Side-chain swaps in a nanobody against a lysozyme inhibitor domain protein

The target was a C-type lysozyme inhibitor domain-containing protein from Rhodobacterales.

Target sequence: MQKTLTLTLTLATLISTATVAVADRAMVSDHGVVYSETAFDSGSRLVRANETITLTDRCTAKIDGKGNGSWRWNAGGTEVTVGTYAVRFDDVPLISMMACAS

Starting nanobody: QVQLVESGGGLVQAGGSLRLSCAASGRTFLINSMGWFRQAPGKEREIVGAISFPLGKTYYADSVRGRVTISRDYAQNTVYLQMNSLKPEDTAVYYCAASPSGRIKYFLNEARILYWGQGTQVTVSS

Structure prediction before any mutation:
Amino acid sequence: MQKTLTLTLTLATLISTATVAVADRAMVSDHGVVYSETAFDSGSRLVRANETITLTDRCTAKIDGKGNGSWRWNAGGTEVTVGTYAVRFDDVPLISMMACAS
Amino acid sequence: QVQLVESGGGLVQAGGSLRLSCAASGRTFLINSMGWFRQAPGKEREIVGAISFPLGKTYYADSVRGRVTISRDYAQNTVYLQMNSLKPEDTAVYYCAASPSGRIKYFLNEARILYWGQGTQVTVSS
């Protein structure tokens, strides 16, 4: 009875392995807190257990549960500000940087 | 996810000049710094110089300072190494390298380099 499933319809199984969400790098705050950074075309996302930060190439920031703000960079690093909350990094995010310099 | 291809190597007389090119392709938004390393026969690979994309800063090793310049061509996703006043001791395989970090200090650590080119030979004859 069984013998036809060997048809090359196996293409579907190959797709299922491509969905592993792997960060592009680790991004460490000035206080040593490690975020997983994943870049996308218009921004970058920084994730840790209790916090997700979304940065855009329009210099906007969002921190889930804290609201919206902005981010800027200079030779001293990157600062993300939402209200009175701020996070600083020694490095720059994986985003085109010309418009967001300070 | 990022490929780097060097070109422009070759044979040149001492005192001459050469321009190396490194073309980046793929997900190039993952790169915030690029630079050049070299490896002479029987020696360990060493930094030649680097450029930070967001900070615009450059670094040059003491052995080449004043004789090389790193520049970018955004239209072609290409970084150049202009080498002048070449000496026989500049003979080496030159490697393009790229890093997600915008900090030169992290680029200087080879272990943090994410992408390498295949290398291009530069030979400086006396």
């Amino acid at each position: 009875m069984q013998k036809t499933l060997t048809l090359t319809l196996t293409l579907a199984t190959l797709i299922s392995t491509a969905t592993v969400a792997v960060a592009d790098r680790a991004m460490v705050s000035d206080h040593g807190v490690v975020y997983s950074e994943t870049a996308f075309d218009s921004g970058s996302r920084l994730v840790r257990a209790n916090e997700t930060i979304t940065l855009t190439d329009r210099c906007t920031a969002k921190i889930d549960g804290k609201g919206n703000g902005s981010w800027r960079w200079n030779a001293g690093g990157t600062e993300v500000t939402v209200g009175t909350y701020a996070v600083r990094f020694d490095d720059v995010p994986l985003i085109s940087m010309m418009a967001c310099a300070s | 996810q990022v490929q780097l291809v060097e070109s422009g190597g070759g044979l040149v007389q001492a005192g001459g000049s050469l321009r190396l090119s490194c073309a980046a392709s793929g997900r190039t938004f993952l790169i915030n710094s690029m630079g050049w390393f070299r490896q002479a026969p029987g020696k360990e690979r060493e930094i030649v110089g680097a450029i930070s994309f967001p900070l615009g800063k450059t670094y040059y090793a003491d052995s080449v300072r004043g004789r090389v310049t790193i520049s970018r061509d955004y239209a072609q996703n290409t970084v150049y190494l202009q080498m002048n006043s070449l000496k026989p001791e500049d003979t080496a395989v030159y490697y393009c390298a790229a890093s997600p970090s915008g900090r030169i200090k992290y680029f200087l650590n080879e272990a943090r380099i994410l992408y390498w080119g295949q290398g291009t030979q530069v030979t400086v004859s006396s």

All structures and binding effects described here were predicted by computer, not measured in experiments.

The first mutant carried Y106→F in the nanobody's CDR3 (numbering is sequential along each chain). The tyrosine had made a hydrogen bond to D90, in a target loop. Predicted binding was reduced. Phenylalanine rested against the target's D91 instead, but it has no hydroxyl to offer D90, and that loss probably outweighed the new contact. The starting nanobody remained the parent, meaning the best design so far.

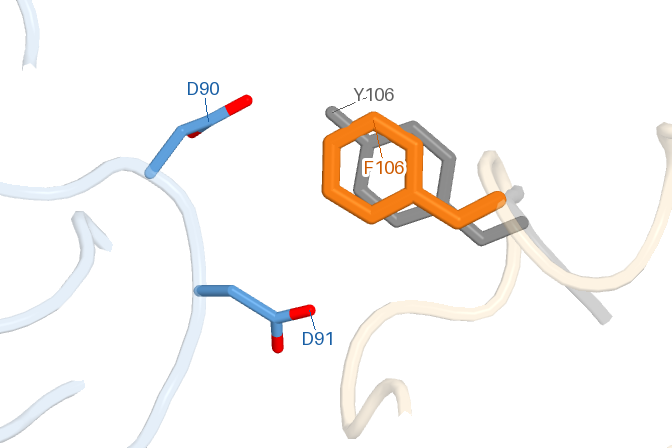
Y106→F beside target residues D90 and D91, with the old side chain in gray, the new one in orange and the target's residues in blue. Each close-up shows one of several predicted models, with close polar atoms joined by dashes; some don't hold up in repeat predictions, and the text doesn't count them.

In CDR1, F29→P replaced a ring that lay against A39 on a target strand. Predicted binding was greatly reduced, and the modelling gave no reliable placement for the proline. Losing the large side chain may have been responsible, as may the restriction proline puts on the backbone.

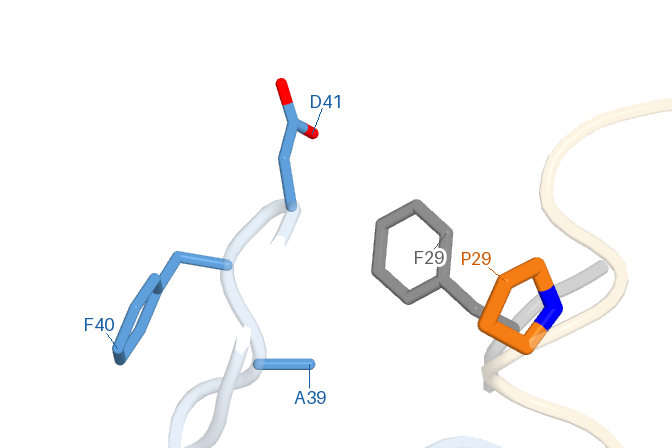
F29→P with target residues A39, F40 and D41.

R103→Y changed a CDR3 arginine that formed a salt bridge with the target's D90, hydrogen-bonded to the backbone of A75 and D90, and leaned on D91. The swap reduced predicted binding. The tyrosine's position was uncertain, but a neutral ring would be unlikely to replace a positive group that donates hydrogen bonds in several directions.

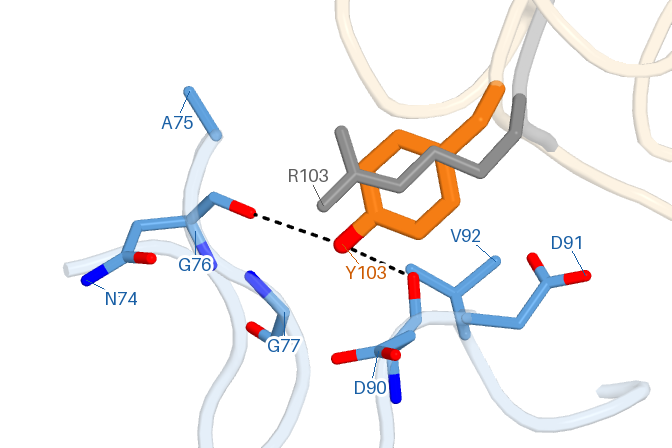
R103→Y with target residues including A75, G76, D90 and D91.

Also in CDR3, P100→D put an acid in place of a proline that touched the target's R25 and held it through a backbone hydrogen bond. Predicted binding improved. Aspartate kept both interactions and added a salt bridge to R25, although the nanobody's K105 lost its own bridge to target D90. Pairing an opposite charge with R25 seems to have been worth that trade, and this mutant became the parent.

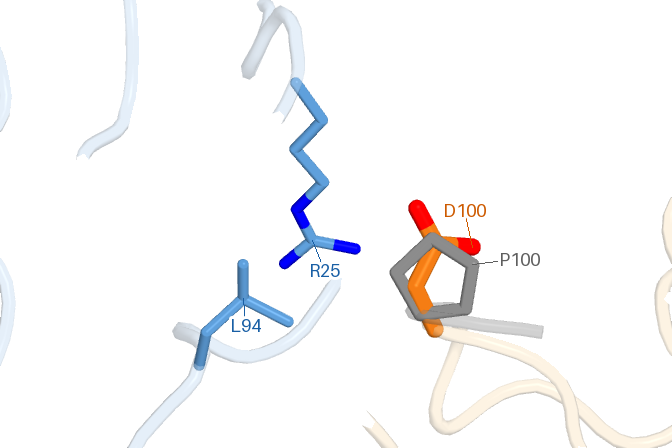
P100→D with target residues R25 and L94.

On the new parent, R103→N shortened the side chain that bridged to target D90 and bonded to the backbone of A75 and D90. The result was a large reduction in predicted binding. Asparagine only grazed D90 and D91, and in CDR1, R27 lost a hydrogen bond to the target's A39 backbone while F29 left target F40 and D41. Polarity alone apparently could not stand in for arginine's reach and charge.

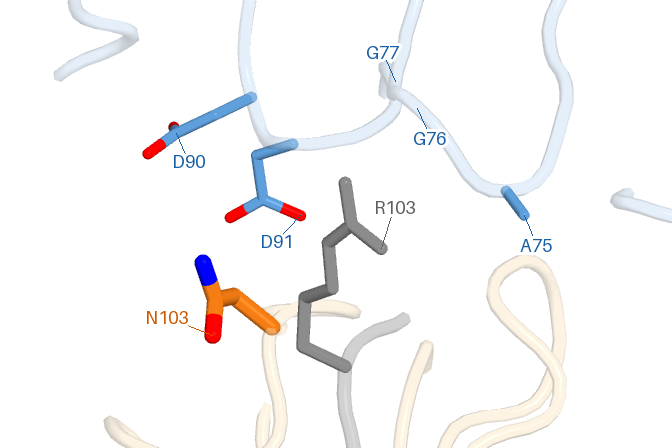
R103→N with target residues A75, G76, G77, D90 and D91.

L30→K placed a positive charge in CDR1, where leucine had sat against D24 on a target strand. Predicted binding was reduced. The lysine did form a salt bridge with D24, but the nanobody's R27 lost its bond to target A39, and its R112 came close to the like-charged target R25. These shifts may have cost more than the new ion pair supplied.

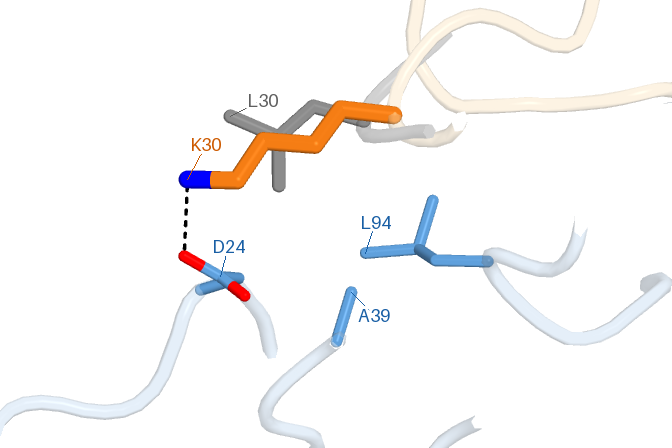
L30→K with target residues D24, A39 and L94.

The CDR1 residue N32 touched the target's V92 and hydrogen-bonded to the backbone of P93. With N32→L, predicted binding was reduced. Leucine settled against target L94, with no bond to P93. CDR3 recovered contacts with target D90 and D91, but R27 and F29 lost some of theirs along target A39 to D41. The small amide may have helped seat CDR1 in a way that a hydrocarbon could not.

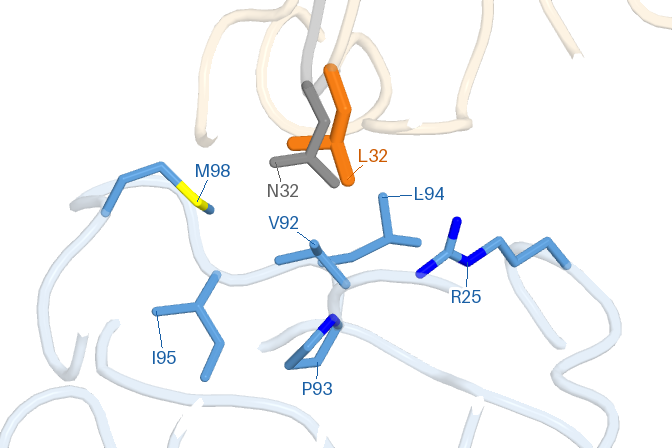
N32→L with target residues including V92, P93 and L94.

N32→Y put a ring with a hydroxyl in place of the same asparagine, next to target V92 and P93. This mutant's predicted binding was sharply reduced. No dependable arrangement emerged for the tyrosine, so it is only an inference that the ring was too large for the site.

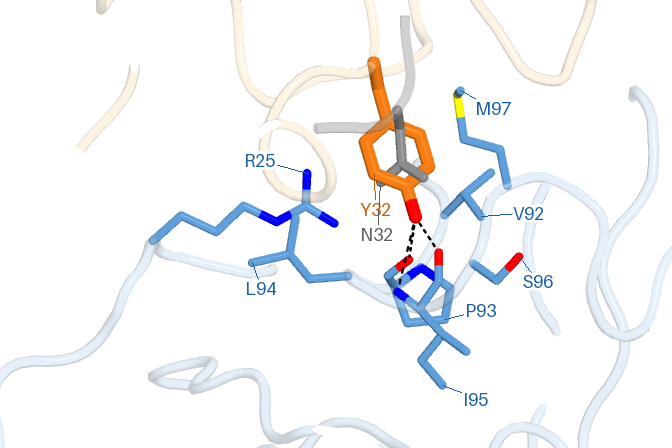
N32→Y with target R25 and the stretch from V92 to M97.

In CDR2, P54→R exchanged a compact proline, nestled against the target's W73 and V92, for a long, charged residue. Predicted binding was reduced. Arginine kept those contacts and reached the backbone of target I95 and M97 with hydrogen bonds. Other contacts appeared too, yet R27 and F29 in CDR1 again lost part of their hold on target A39 to D41. Proline's fixed shape may have mattered more than the added bonds.

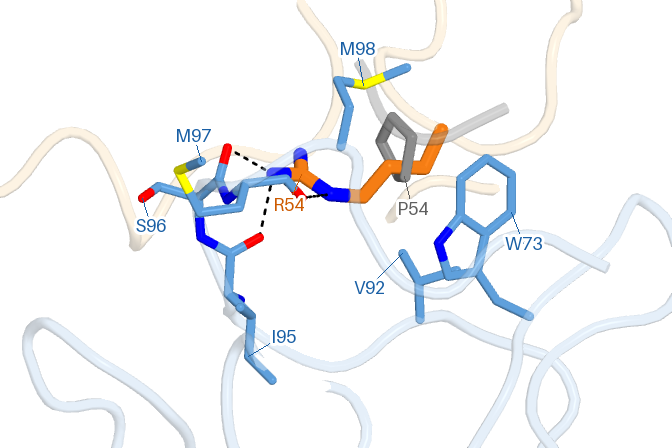
P54→R with target residues including W73, V92, I95 and M97.

S101→D altered a CDR3 serine that hydrogen-bonded to the target's D91. The swap reduced predicted binding. It set one carboxylate close to another, so repulsion from D91 was the likely cause. The neighbours rearranged as well: R103 gained a salt bridge to target D91 but lost its bonds to the target backbone, and D100 lost its bridge to target R25.

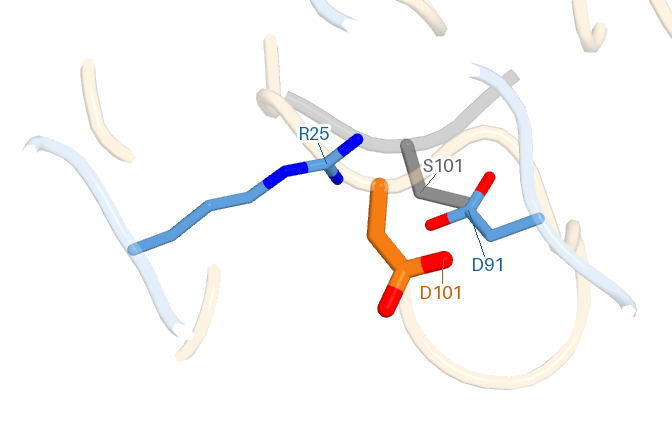
S101→D with target residues R25 and D91.

F29→H gave CDR1 a smaller, more polar ring where the parent's phenylalanine lay across target A39, F40, D41 and S96. Predicted binding was essentially unchanged. Histidine made only glancing contact with target A39, F40 and L94 to S96, which suggests that close packing at this position was not essential. The parent kept its phenylalanine.

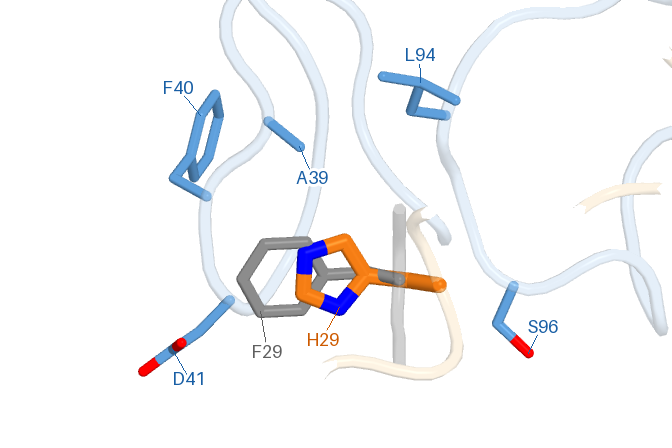
F29→H with target residues A39, F40, D41, L94 and S96.

L55→F enlarged a CDR2 leucine that rested on W73 and N74 in a target strand. Predicted binding was improved. Phenylalanine held on to both residues and extended to target A75 and V92. The broad ring probably covered this largely nonpolar patch more fully than leucine had. The swap was carried forward, making P100→D/L55→F the parent.

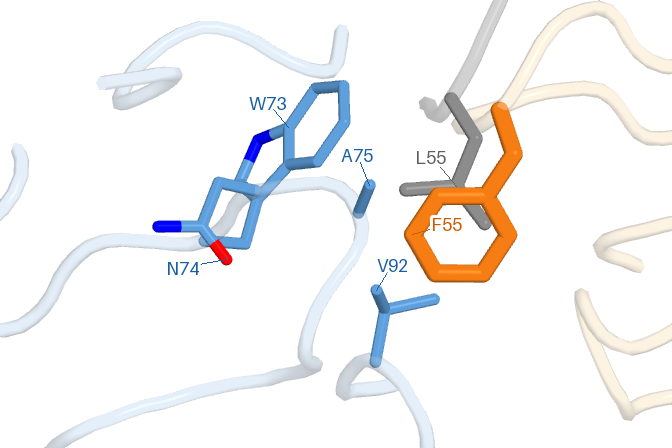
L55→F with target residues W73, N74, A75 and V92.

S99→G removed the side chain of a CDR3 serine that had no consistent contact with the target. It left predicted binding about unchanged. Glycine found no lasting partner either, and although the nanobody's N32 slipped off target V92, the serine seemed to contribute little. The swap was not kept.

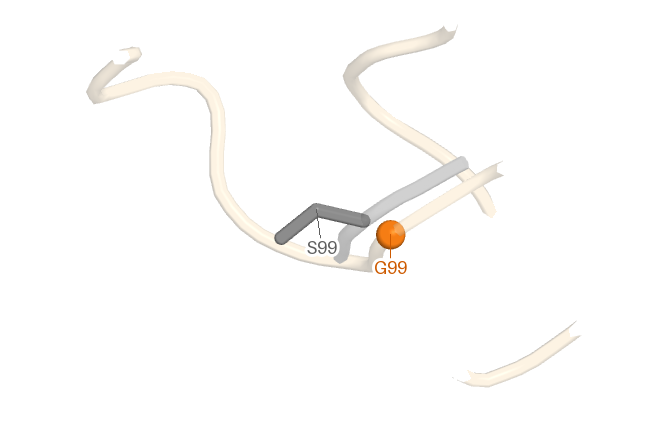
S99→G, with no target residue near enough to be drawn.

G102→A added a methyl group to a CDR3 residue whose backbone hydrogen-bonded to target D91. Predicted binding was again roughly unchanged. Alanine preserved that bond and touched target V92. The nanobody's N32 traded its packing on V92 for a bond to that residue's backbone, and D100 lost its salt bridge to target R25. Gains and losses may have cancelled, and glycine stayed in the parent.

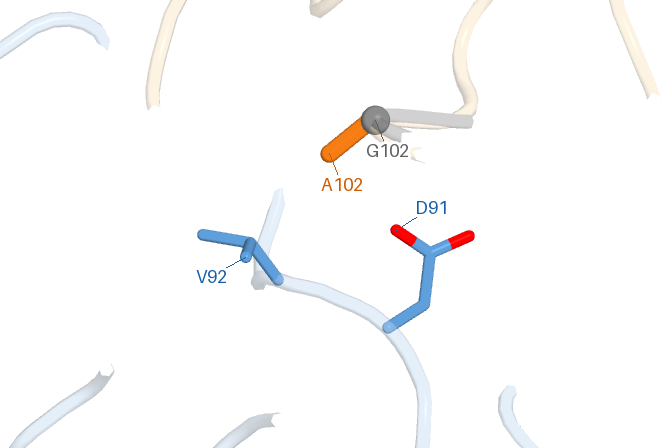
G102→A with target residues D91 and V92.

S101→R brought a positive charge to the position where serine bonded to the target's acidic D91. Predicted binding was strongly reduced. Instead of pairing with D91, arginine bonded to the backbone of target A26 and lay near the positive R25. The nanobody's D100 lost its bridge to R25, and N32 came away from target V92 and P93. With opposite target charges close by, this position apparently exposed either sign to repulsion and suited the small, neutral serine.

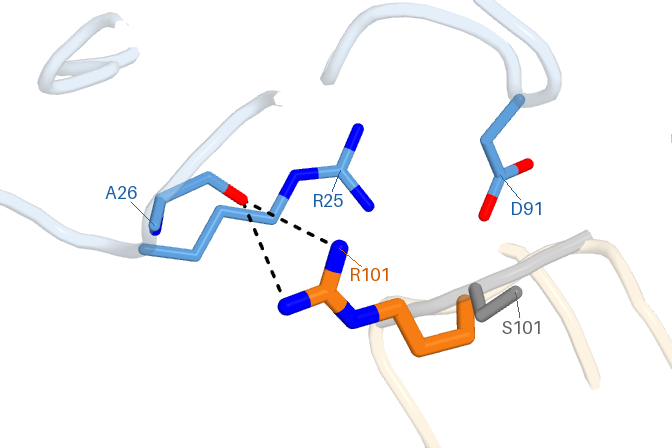
S101→R with target residues R25, A26 and D91.

P54→V replaced the CDR2 proline on target W73 and V92 with another small, nonpolar residue. A large reduction in predicted binding followed. Valine touched the same residues and target M98 as well, so the contacts did not explain the result. Together with the arginine mutant, it hinted that proline's value lay in shaping the CDR2 backbone.

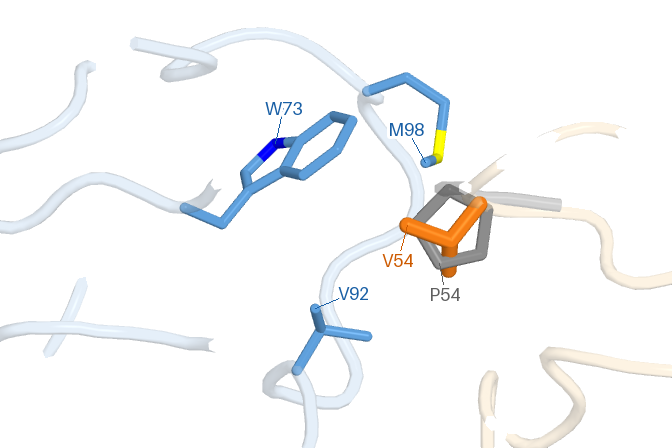
P54→V with target residues W73, V92 and M98.

N32→F introduced a nonpolar ring where asparagine met target V92 and bonded to the P93 backbone. Predicted binding was greatly reduced. Phenylalanine spread over target V92, P93 and L94 without the hydrogen bond, and R27 and F29 lost contacts along target A39 to D41. Both aromatic swaps here had cost more than leucine, which suggests that bulk compounded the loss of the amide.

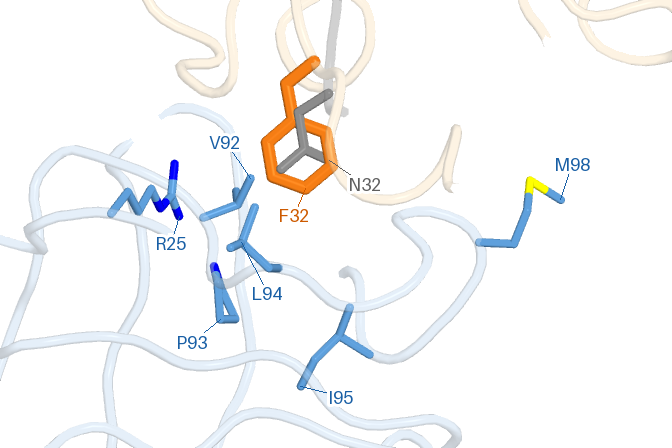
N32→F with target residues including V92, P93, L94 and I95.

R103→Y was then made in the parent carrying D100 and F55, where the arginine still lay against target D90, formed a salt bridge with it, and bonded to the A75 and D90 backbone. Predicted binding was severely reduced, and once more the tyrosine could not be placed with confidence. The gains elsewhere had apparently not relieved the need for arginine's charge and hydrogen bonds.

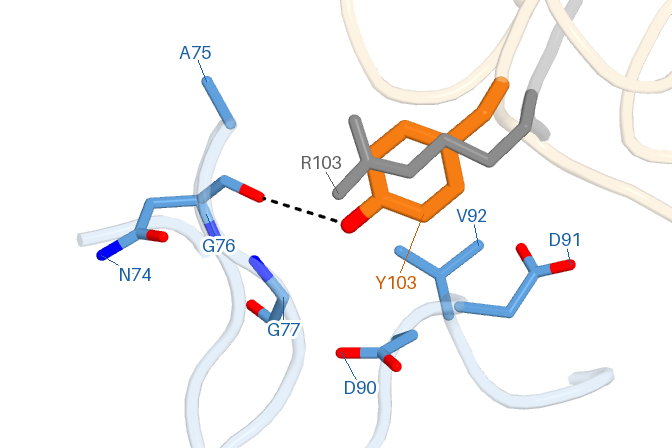
R103→Y with target residues N74 to G77 and D90 to V92.

F53→I put a smaller, branched side chain in place of a CDR2 phenylalanine that made no persistent contact with the target. Predicted binding improved, and the swap was kept. Isoleucine had no regular target contact either, while the nanobody's N32 lost its bond to target P93 and D100 lost its salt bridge to target R25. The contacts therefore did not account for the gain. An indirect effect on how the neighbouring P54 and F55 were presented is one possibility.

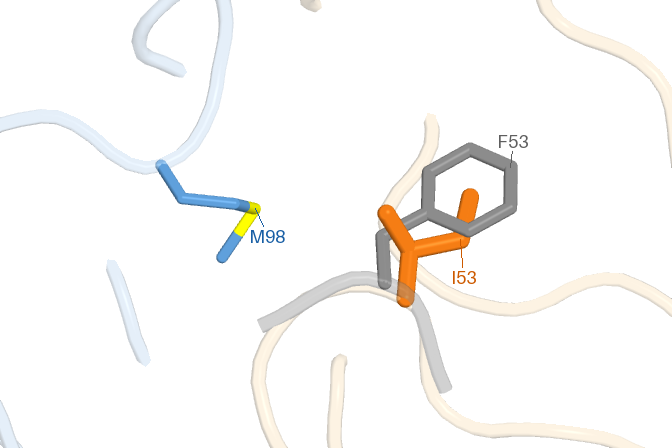
F53→I with target residue M98.

That mutant, F53→I/L55→F/P100→D, was the best design overall. Its predicted binding was greatly improved over the starting nanobody's, and its interface was modelled with confidence.

Final nanobody: QVQLVESGGGLVQAGGSLRLSCAASGRTFLINSMGWFRQAPGKEREIVGAISIPFGKTYYADSVRGRVTISRDYAQNTVYLQMNSLKPEDTAVYYCAASDSGRIKYFLNEARILYWGQGTQVTVSS

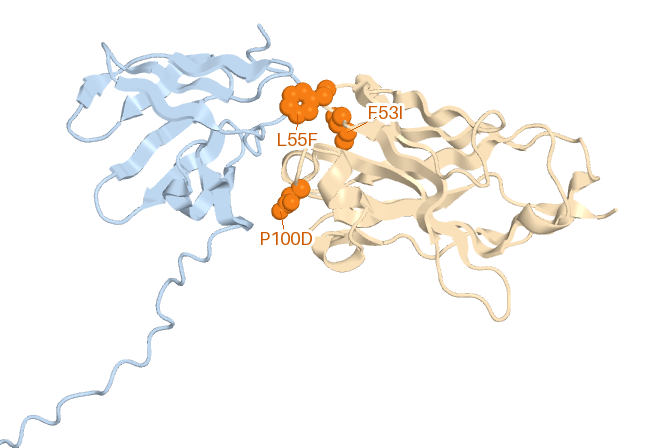
The whole final complex, with the target in pale blue, the nanobody in pale orange and the side chains that differ from the start as orange spheres.

Against this target, the predictions favored a polar CDR3 matched to the local charges. They favored arginine at binder position 103 to reach target D90 and the nearby backbone, a small, neutral serine at 101 for target D91, and tyrosine over phenylalanine at 106. At binder position 100, beside target R25, aspartate did better than proline, although its salt bridge was absent from the final model and may not have been the whole reason.

For the target's nonpolar W73 and V92, the predictions favored proline at binder position 54 and a broad aromatic ring at 55, with isoleucine next door at 53. In CDR1 they favored a compact asparagine at 32 beside target V92, leucine over lysine at 30 beside target D24, and either phenylalanine or histidine at 29 near target A39.

The binder changes they argued against were a charge of either sign at 101, greasy or bulky residues at 32, proline at 29, and replacement of R103 or P54. Several mutants gained a salt bridge, a hydrogen bond or extra packing and still had reduced predicted binding, so a new contact is best judged together with what shifts across the rest of the interface.